Client: The target is an AraC-type DNA-binding protein from Pseudomonadota.

Target sequence: MLINMHGKLPTLNELAAQFGCSARLLNDDFVAEFGGSIYAFITSQRLDEAHEAILQSNVPLKTLAFKLGYAHVNHFITAFRKKYGYPPGSLRKQ

Starting nanobody, numbered sequentially along the chain: QVQLQESGGGLVMTGGSLRLSCAVSGRISSVNYMAWFRQAPGKEREFVSGMEASDDTTYSADSVKDRFTISRDKTKNTVYLQMNSLKPEDTAVYYCAAELIDEDSDDDDDQYIVYWGQGTQVTVSS

Predicted starting complex, target first:
């Protein structure tokens, strides 16, 4: 079960505590099983959630970025483009 | 603000080619990303291809990536979409889009705004 975060990603230590293991072991096991870091996976999942939220609501992009743990909206927009190939604002009708 | 004007659409036979152009004017230095979208009758608008203004990195939808190429001419402030091997499924209104950073915002944060052209019709006949 993912922690409901108010603009913050869980730390690796918080996730490890939730699973009852060390942060180093958790990340090593995740990399071995899935071929990528646990933070990359969490970030990708949160961008999927953002994509759906943008399609279903009028939430300001700055507000959404902050809720997802980005310090600045441009970091969110850049990450979004790298994943989907288009900026999040393009999903909004003008 | 930025103004976008598409051109180059028209009627073409299956297997043919077209080159769309998008003339960009206004606050061009604020343009962050440029892209082409399309909308067929009765369908949602969909992403076709896009380009990062900073380093010309390109992205394309899987359905077109082997047939369509986005490019730009920085000296003319023009973005292009070269469309080859056209199919009837490519029939749509094609829109140019540009994402800008609004430098005139009073807030501490930048604002990102997407501007759209008026669209150009591409019709691919059998």
């Amino acid at each position: 079960m993912l922690i409901n975060m108010h603009g913050k990603l869980p730390t690796l230590n918080e996730l490890a505590a939730q699973f009852g293991c060390s942060a180093r072991l958790l990340n090593d096991d995740f990399v071995a099983e899935f071929g990528g870091s646990i933070y990359a996976f969490i970030t990708s999942q949160r961008l999927d959630e953002a994509h759906e939220a943008i399609l279903q609501s009028n939430v300001p992009l700055k507000t959404l970025a902050f809720k997802l743990g980005y310090a600045h909206v441009n970091h969110f927009i850049t990450a979004f483009r790298k994943k989907y190939g288009y900026p999040p604002g393009s999903l909004r009708k003008q | 603000q930025v103004q976008l004007q598409e051109s180059g659409g028209g009627l073409v036979m299956t297997g043919g080619s077209l080159r769309l152009s998008c003339a960009v004017s206004g606050r061009i230095s604020s343009v962050n990303y440029m892209a082409w979208f399309r909308q067929a009758p009765g369908k949602e608008r969909e992403f076709v291809s896009g380009m990062e203004a900073s380093d010309d990195t390109t992205y394309s939808a899987d359905s077109v990536k082997d047939r369509f190429t986005i490019s730009r001419d920085k000296t003319k402030n023009t973005v292009y979409l070269q469309m080859n091997s056209l199919k009837p499924e490519d029939t749509a209104v094609y829109y140019c889009a540009a994402e800008l950073i609004d430098e005139d915002s009073d807030d501490d944060d930048d604002q990102y705004i997407v501007y759209w052209g008026q669209g150009t019709q591409v019709t691919v006949s059998s």

Consultant: Every structure and outcome here is predicted by computation, and none is measured.

Client: The first round swaps the binder's glutamine 111 to glutamate. Is that an upgrade?

Consultant: No, more of a predicted sidegrade. Neither side chain at this CDR3 position keeps a steady hold on the target. Elsewhere, binder Tyr33 gains packing against target Gly85, and binder Phe37 against target Tyr86, without evident benefit. The starting design remains our reference.

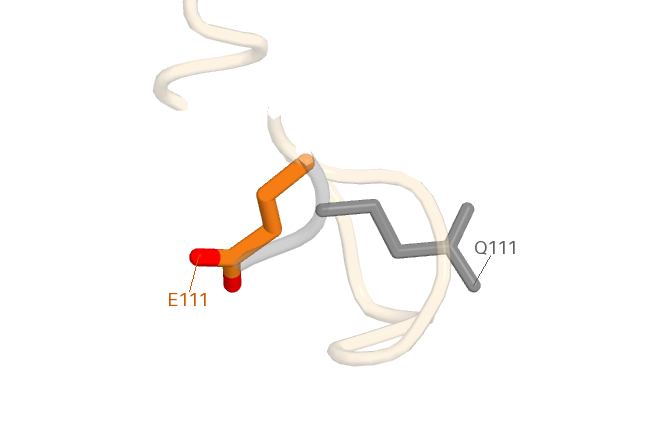
Binder glutamine 111 to glutamate, with the old side chain gray and the new orange; target residues are blue in close-ups, but none is near enough here. In every panel, a dashed line is a polar contact in that particular model; the discussion ignores those that don't recur across predictions.

Client: Would you expect glutamate 99 to aspartate to destabilise the complex?

Consultant: Yes, it is likely destabilised. Glu99, in CDR3, forms a salt bridge with target Arg81 and rests against target Pro87. With aspartate, the binder cannot be placed reliably. The charge is unchanged, so I infer that glutamate's extra reach matters.

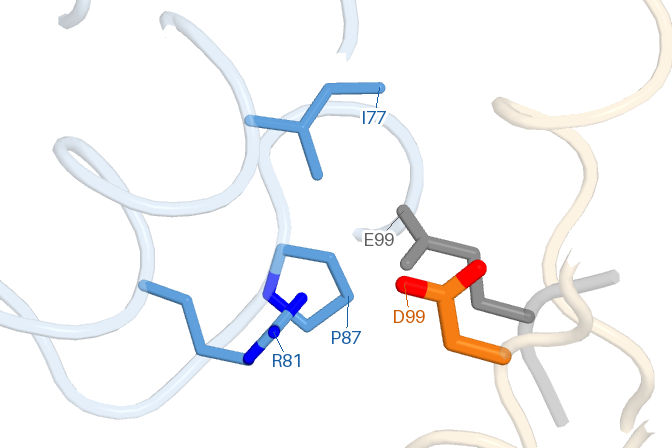
Binder glutamate 99 to aspartate, beside target Ile77, Arg81 and Pro87.

Client: Take asparagine 32 to tyrosine, tyrosine 33 to threonine and tyrosine 59 to phenylalanine together. Is that deleterious to binding?

Consultant: Yes, severely so in the prediction, leaving no dependable pose. In the reference, CDR1's Asn32 only grazes target Arg81, while its neighbour Tyr33 lies against target Arg81, Tyr86 and Pro87 and hydrogen-bonds to the Gly85 backbone. CDR2's Tyr59 touches that same glycine. Losing the ring at 33 is a plausible cause, but the swaps cannot be separated.

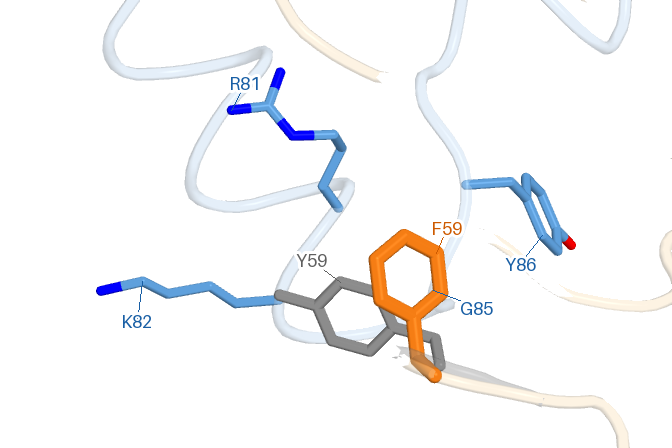
Binder tyrosine 59 to phenylalanine, overlaid on the reference pose near target Arg81, Lys82, Gly85 and Tyr86.

Client: How would you characterise the impact on the bound state of tyrosine 59 to alanine, glutamate 99 to leucine and tyrosine 112 to histidine?

Consultant: The modelled bound state is greatly destabilised, and its geometry becomes uncertain. The binder gives up the ring against target Gly85 and an acid paired with target Arg81. CDR3's Tyr112, which leans on Val73, Asn74 and Ile77 of a target helix, also becomes smaller and more polar. Any of these could contribute.

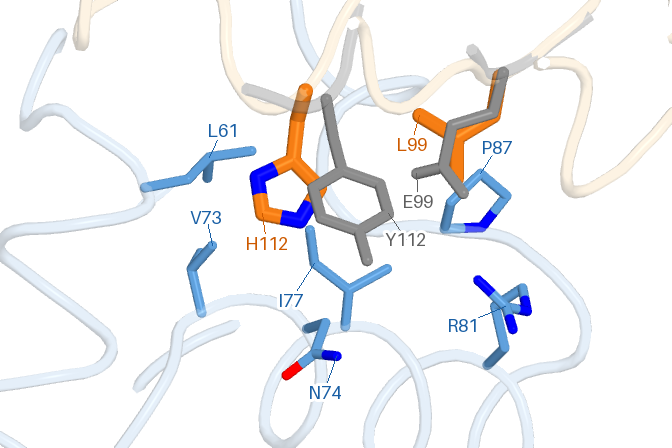
Binder tyrosine 112 to histidine and glutamate 99 to leucine, overlaid on the reference pose near target Val73, Asn74, Ile77, Arg81 and Pro87.

Client: Is the effect of tyrosine 33 to phenylalanine on affinity positive, negative, or null?

Consultant: About null, as predicted. The hydrogen bond to target Gly85 goes with the hydroxyl, but the ring still meets target Arg81, Tyr86 and Pro87. That suggests the packing matters more than the bond. The reference keeps tyrosine.

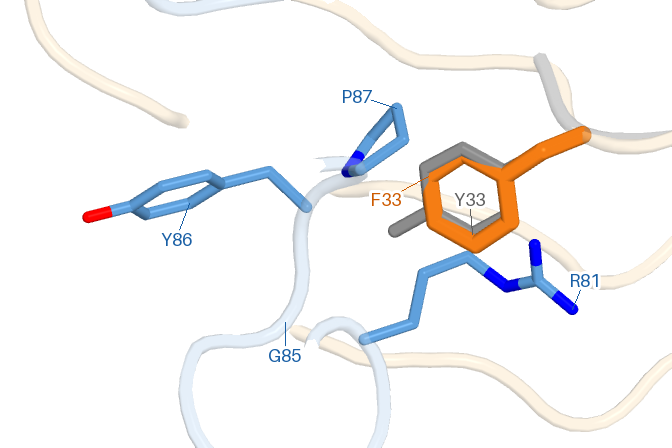
Binder tyrosine 33 to phenylalanine, with target Arg81, Gly85, Tyr86 and Pro87.

Client: Is tyrosine 33 to lysine an upgrade?

Consultant: No, a predicted downgrade, with no trustworthy placement. Lysine lacks the flat face that tyrosine and phenylalanine both offer, and it would bring positive charge near target Arg81. Either could explain the loss.

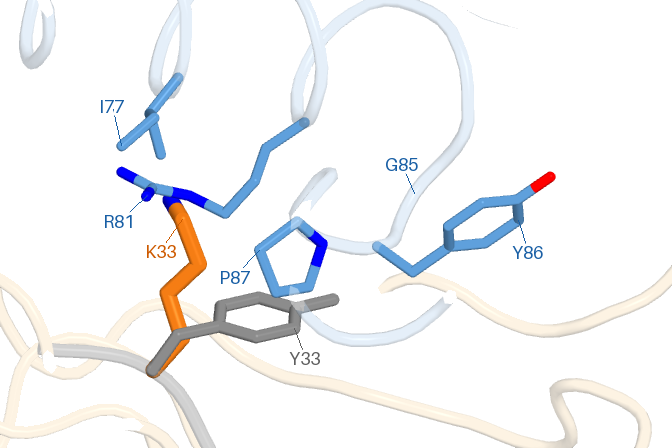
Binder tyrosine 33 to lysine, superimposed on the reference pose by target Arg81, Gly85, Tyr86 and Pro87.

Client: Would you expect valine 114 to alanine to destabilise the complex?

Consultant: Yes, the complex is likely less stable. Val114, in CDR3, sits against target Gly89 and Ser90, whereas the alanine variant finds no clear pose. Those target residues are small, so the binder probably has to supply the bulk, and a lone methyl group may fall short.

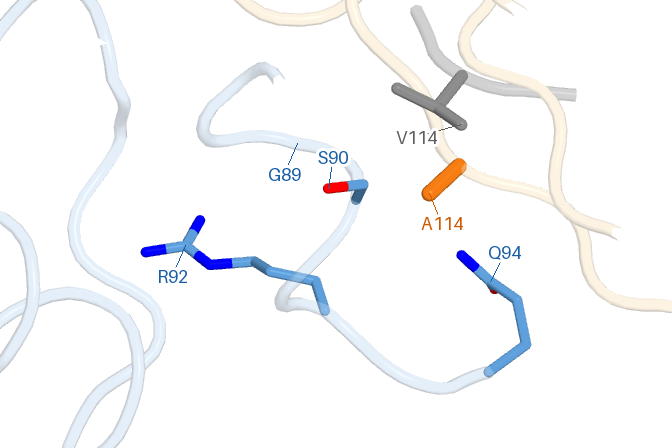
Binder valine 114 to alanine, near target Gly89, Ser90, Arg92 and Gln94.

Client: This round combines glutamate 52 to tryptophan, glutamate 99 to methionine and aspartate 109 to glutamate. Is it deleterious to binding?

Consultant: Yes, it is expected to be deleterious. CDR2's Glu52 and CDR3's Glu99 both form salt bridges with target Arg81, which their uncharged replacements cannot do. CDR3's Asp109, touching target Lys62, lengthens but stays acidic. I suspect the lost charges, though the swaps come together and the new contacts are unresolved.

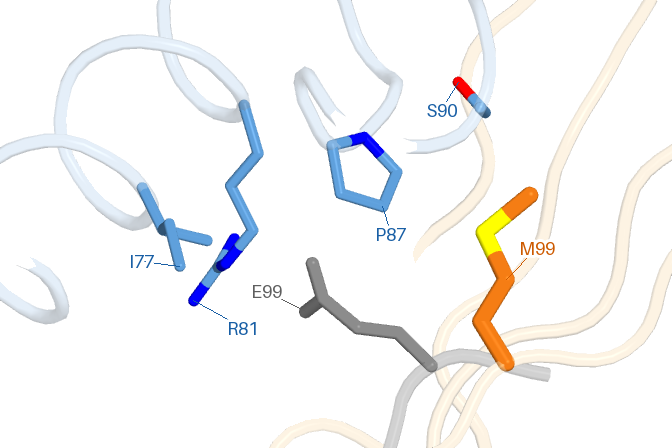
Binder glutamate 99 to methionine, with target Ile77, Arg81, Pro87 and Ser90.

Client: What do tyrosine 33 to aspartate, tyrosine 59 to arginine and valine 114 to isoleucine do to the bound state?

Consultant: It is strongly destabilised in the model, with no reliable arrangement to inspect. The rings lying along the target's Gly85 to Pro87 loop become charged side chains, while the residue facing target Gly89 and Ser90 grows. Lost aromatic packing is a reasonable guess, and isoleucine cannot be judged separately.

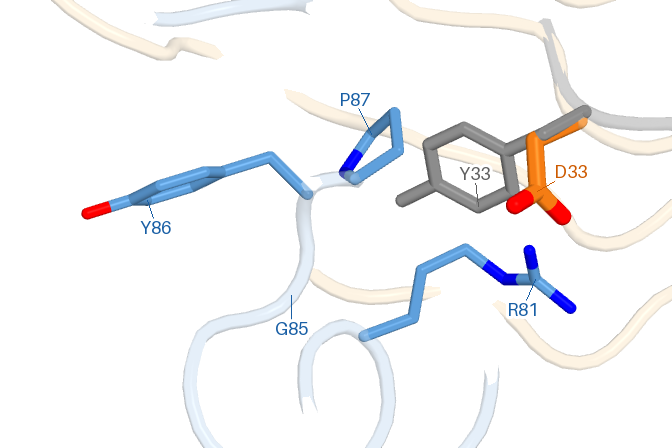
Binder tyrosine 33 to aspartate, overlaid on the reference pose beside target Arg81, Gly85, Tyr86 and Pro87.

Client: For serine 29 to arginine, is the effect on affinity positive, negative, or null?

Consultant: Positive, by prediction. Neither serine nor arginine at this CDR1 position makes lasting contact with the target, so the contacts do not explain the gain. Arg29 is carried forward in the new reference.

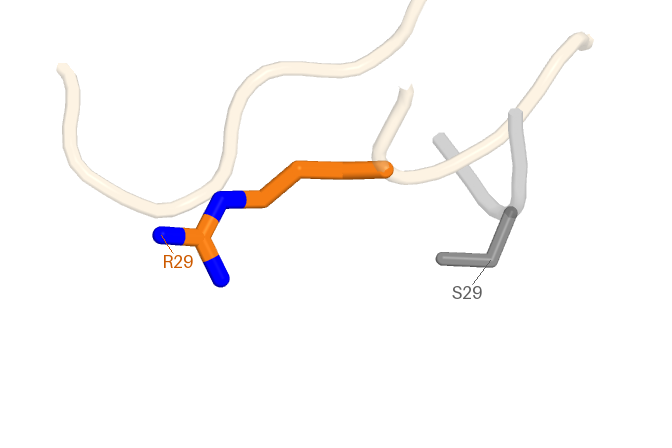
Binder serine 29 to arginine, with no target residue close enough to draw.

Client: Is methionine 34 to alanine, together with glutamine 111 to glutamate, an upgrade?

Consultant: Yes, a computed upgrade. Neither CDR1's position 34 nor CDR3's position 111 steadily engages the target before or after, leaving the mechanism unclear. Glu111 alone is neutral in the starting design, which points tentatively to Ala34 or to the combination. Both join Arg29 in the reference.

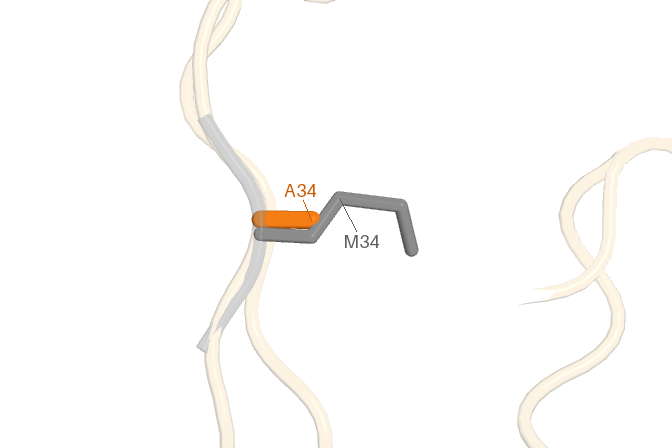
Binder methionine 34 to alanine, with no target residue within drawing range.

Client: Would you expect tyrosine 33 to phenylalanine plus tyrosine 112 to histidine to destabilise the complex?

Consultant: Yes, likely by a large margin, and no convincing pose remains. In this reference, binder Tyr33 touches target Arg81, Gly85 and Pro87 and keeps its hydrogen bond, while binder Tyr112 covers target Val73, Asn74 and Ile77. Since Phe33 alone is tolerated in the starting design, suspicion falls on His112, perhaps too polar for that partly hydrophobic patch. The swaps may also compound each other.

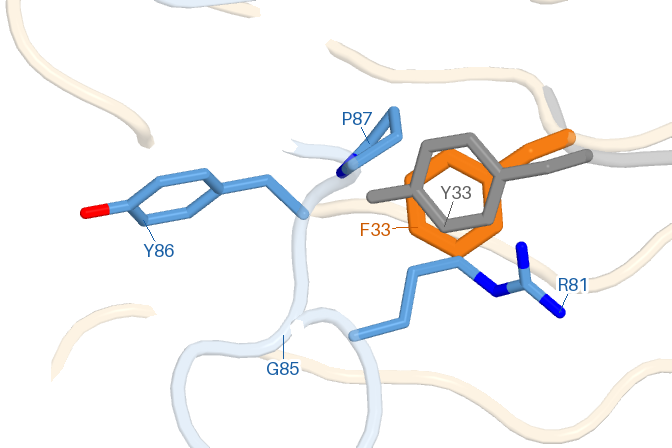
Binder tyrosine 33 to phenylalanine, alongside target Arg81, Gly85, Tyr86 and Pro87.

Client: Is tyrosine 33 to arginine with aspartate 107 to arginine deleterious to binding?

Consultant: Yes, it is predicted to be highly deleterious, and the binder's placement is uncertain. Arg33 removes the ring and would set a positive charge beside target Arg81, much as lysine would. CDR3's Asp107 has no regular target partner, though reversing its charge could add to the cost.

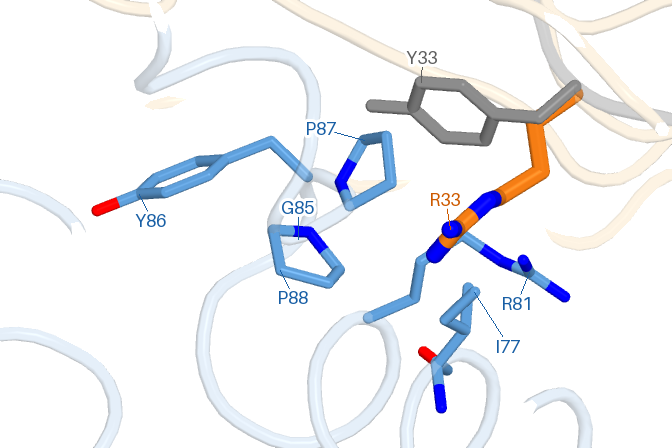
Binder tyrosine 33 to arginine, superimposed on the reference pose near target Arg81, Gly85, Tyr86 and Pro87.

Client: How would you characterise the bound state after tyrosine 33 to valine, glutamate 52 to proline and tyrosine 112 to aspartate?

Consultant: Heavily destabilised, according to the prediction, with no settled pose. The binder loses a ring and a salt bridge at target Arg81, and would present an acid to the target's hydrophobic Val73 and Ile77. Proline might also distort CDR2. No single swap can take the blame.

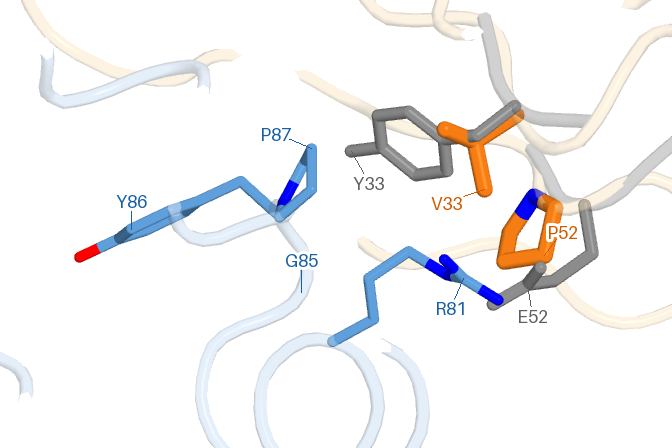
Binder tyrosine 33 to valine and glutamate 52 to proline, overlaid on the reference pose by target Arg81, Gly85, Tyr86 and Pro87.

Client: Is the effect on affinity of isoleucine 101 to aspartate with tyrosine 112 to arginine positive, negative, or null?

Consultant: Negative, as modelled. CDR3's position 101 has no steady partner either way. Binder Arg112 hydrogen-bonds to target Asn74 and still lies against it and Ile77, but loses Val73 and comes close to the like-charged Arg81. Binder Glu99 also stops packing against target Pro87. Repulsion plausibly contributes, although Asp101 may have its own cost.

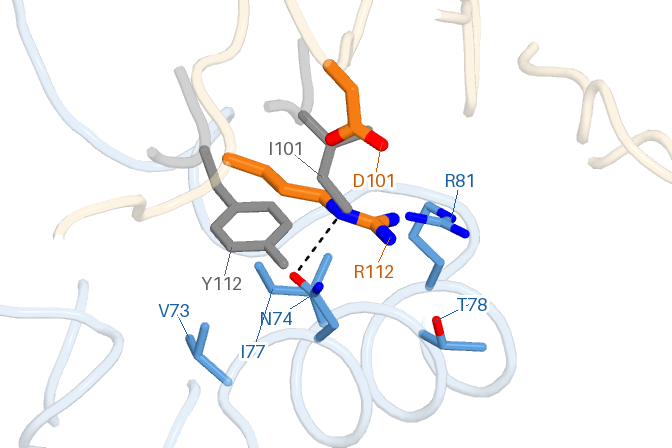
Binder tyrosine 112 to arginine and isoleucine 101 to aspartate, with target Val73, Asn74, Ile77, Thr78 and Arg81.

Client: Is the combination of asparagine 32 to aspartate, isoleucine 101 to tyrosine and tyrosine 112 to leucine an upgrade?

Consultant: Yes, a predicted upgrade, and all three enter the reference. Binder Asp32 turns a glancing contact with target Arg81 into a salt bridge. Binder Tyr101 hydrogen-bonds to target Asn74, where isoleucine has no steady contact. Binder Leu112 keeps the packing against target Asn74 and Ile77 and adds a backbone hydrogen bond to Asn74, so a ring seems dispensable there.

Other contacts shift too. Target Val73 now meets binder Glu111 instead of position 112, binder Asp110 bonds through its backbone to target Asn74, and framework Arg45 bonds to the backbone of target Ser90. Binder Glu52 loses its packing against target Arg81 but keeps the salt bridge. The credit belongs to the swaps as a group.

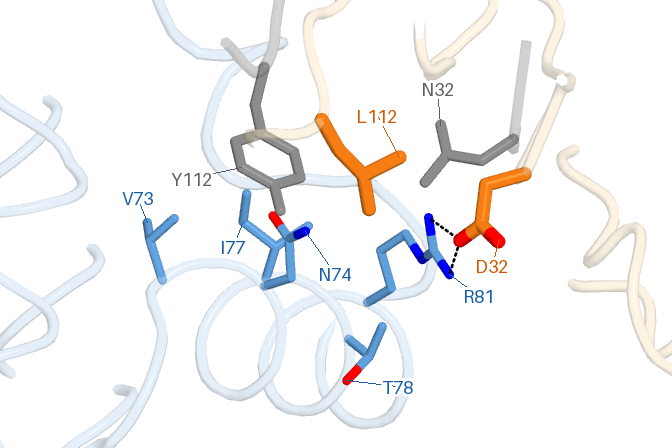
Binder tyrosine 112 to leucine and asparagine 32 to aspartate, with target Val73, Asn74, Ile77, Thr78 and Arg81.

Client: Which design is best overall?

Consultant: This reference, carrying Arg29, Asp32, Ala34, Tyr101, Glu111 and Leu112. It is predicted to bind far better than the start, and its interface is modelled with confidence.

Final sequence: QVQLQESGGGLVMTGGSLRLSCAVSGRIRSVDYAAWFRQAPGKEREFVSGMEASDDTTYSADSVKDRFTISRDKTKNTVYLQMNSLKPEDTAVYYCAAELYDEDSDDDDDELIVYWGQGTQVTVSS

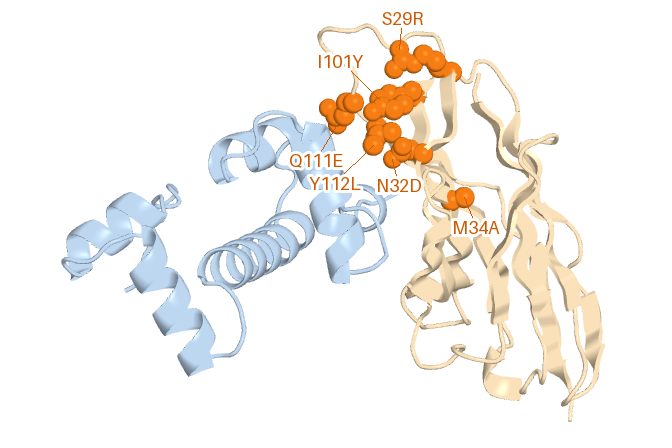
The whole final complex, with the target pale blue, the binder pale orange and the side chains that differ from the start as orange spheres.

Client: So what does this target want from a binder?

Consultant: The predictions favour acids around target Arg81, supplied by binder Asp32, Glu52 and Glu99, with glutamate's length preferred at 99. Beside them, binder position 33 does best with an aromatic ring against target Arg81 and Pro87, and its hydroxyl appears optional.

At target Asn74 and Ile77, they favour an uncharged, largely hydrophobic side chain at binder position 112: tyrosine, or leucine when accompanied by Asp32 and the hydrogen-bonding Tyr101. Binder position 114 prefers valine's bulk to alanine against target Gly89.

Around these, binder Tyr59 meets target Lys82 and Gly85, binder Asp109 pairs with target Lys62, and framework Phe37, Arg45, Phe47 and Trp116 line the target's stretch from Gly85 to Gln94. None of these is swapped alone, so their individual worth is unknown. Arg29 and Ala34 are worth keeping in the binder, although contacts do not say why.

The predictions argue against shortening Glu99, stripping the acids from around target Arg81, removing the ring at 33 or shrinking Val114. Histidine and charged residues at binder position 112 also look unfavourable, though that evidence comes only from combined swaps.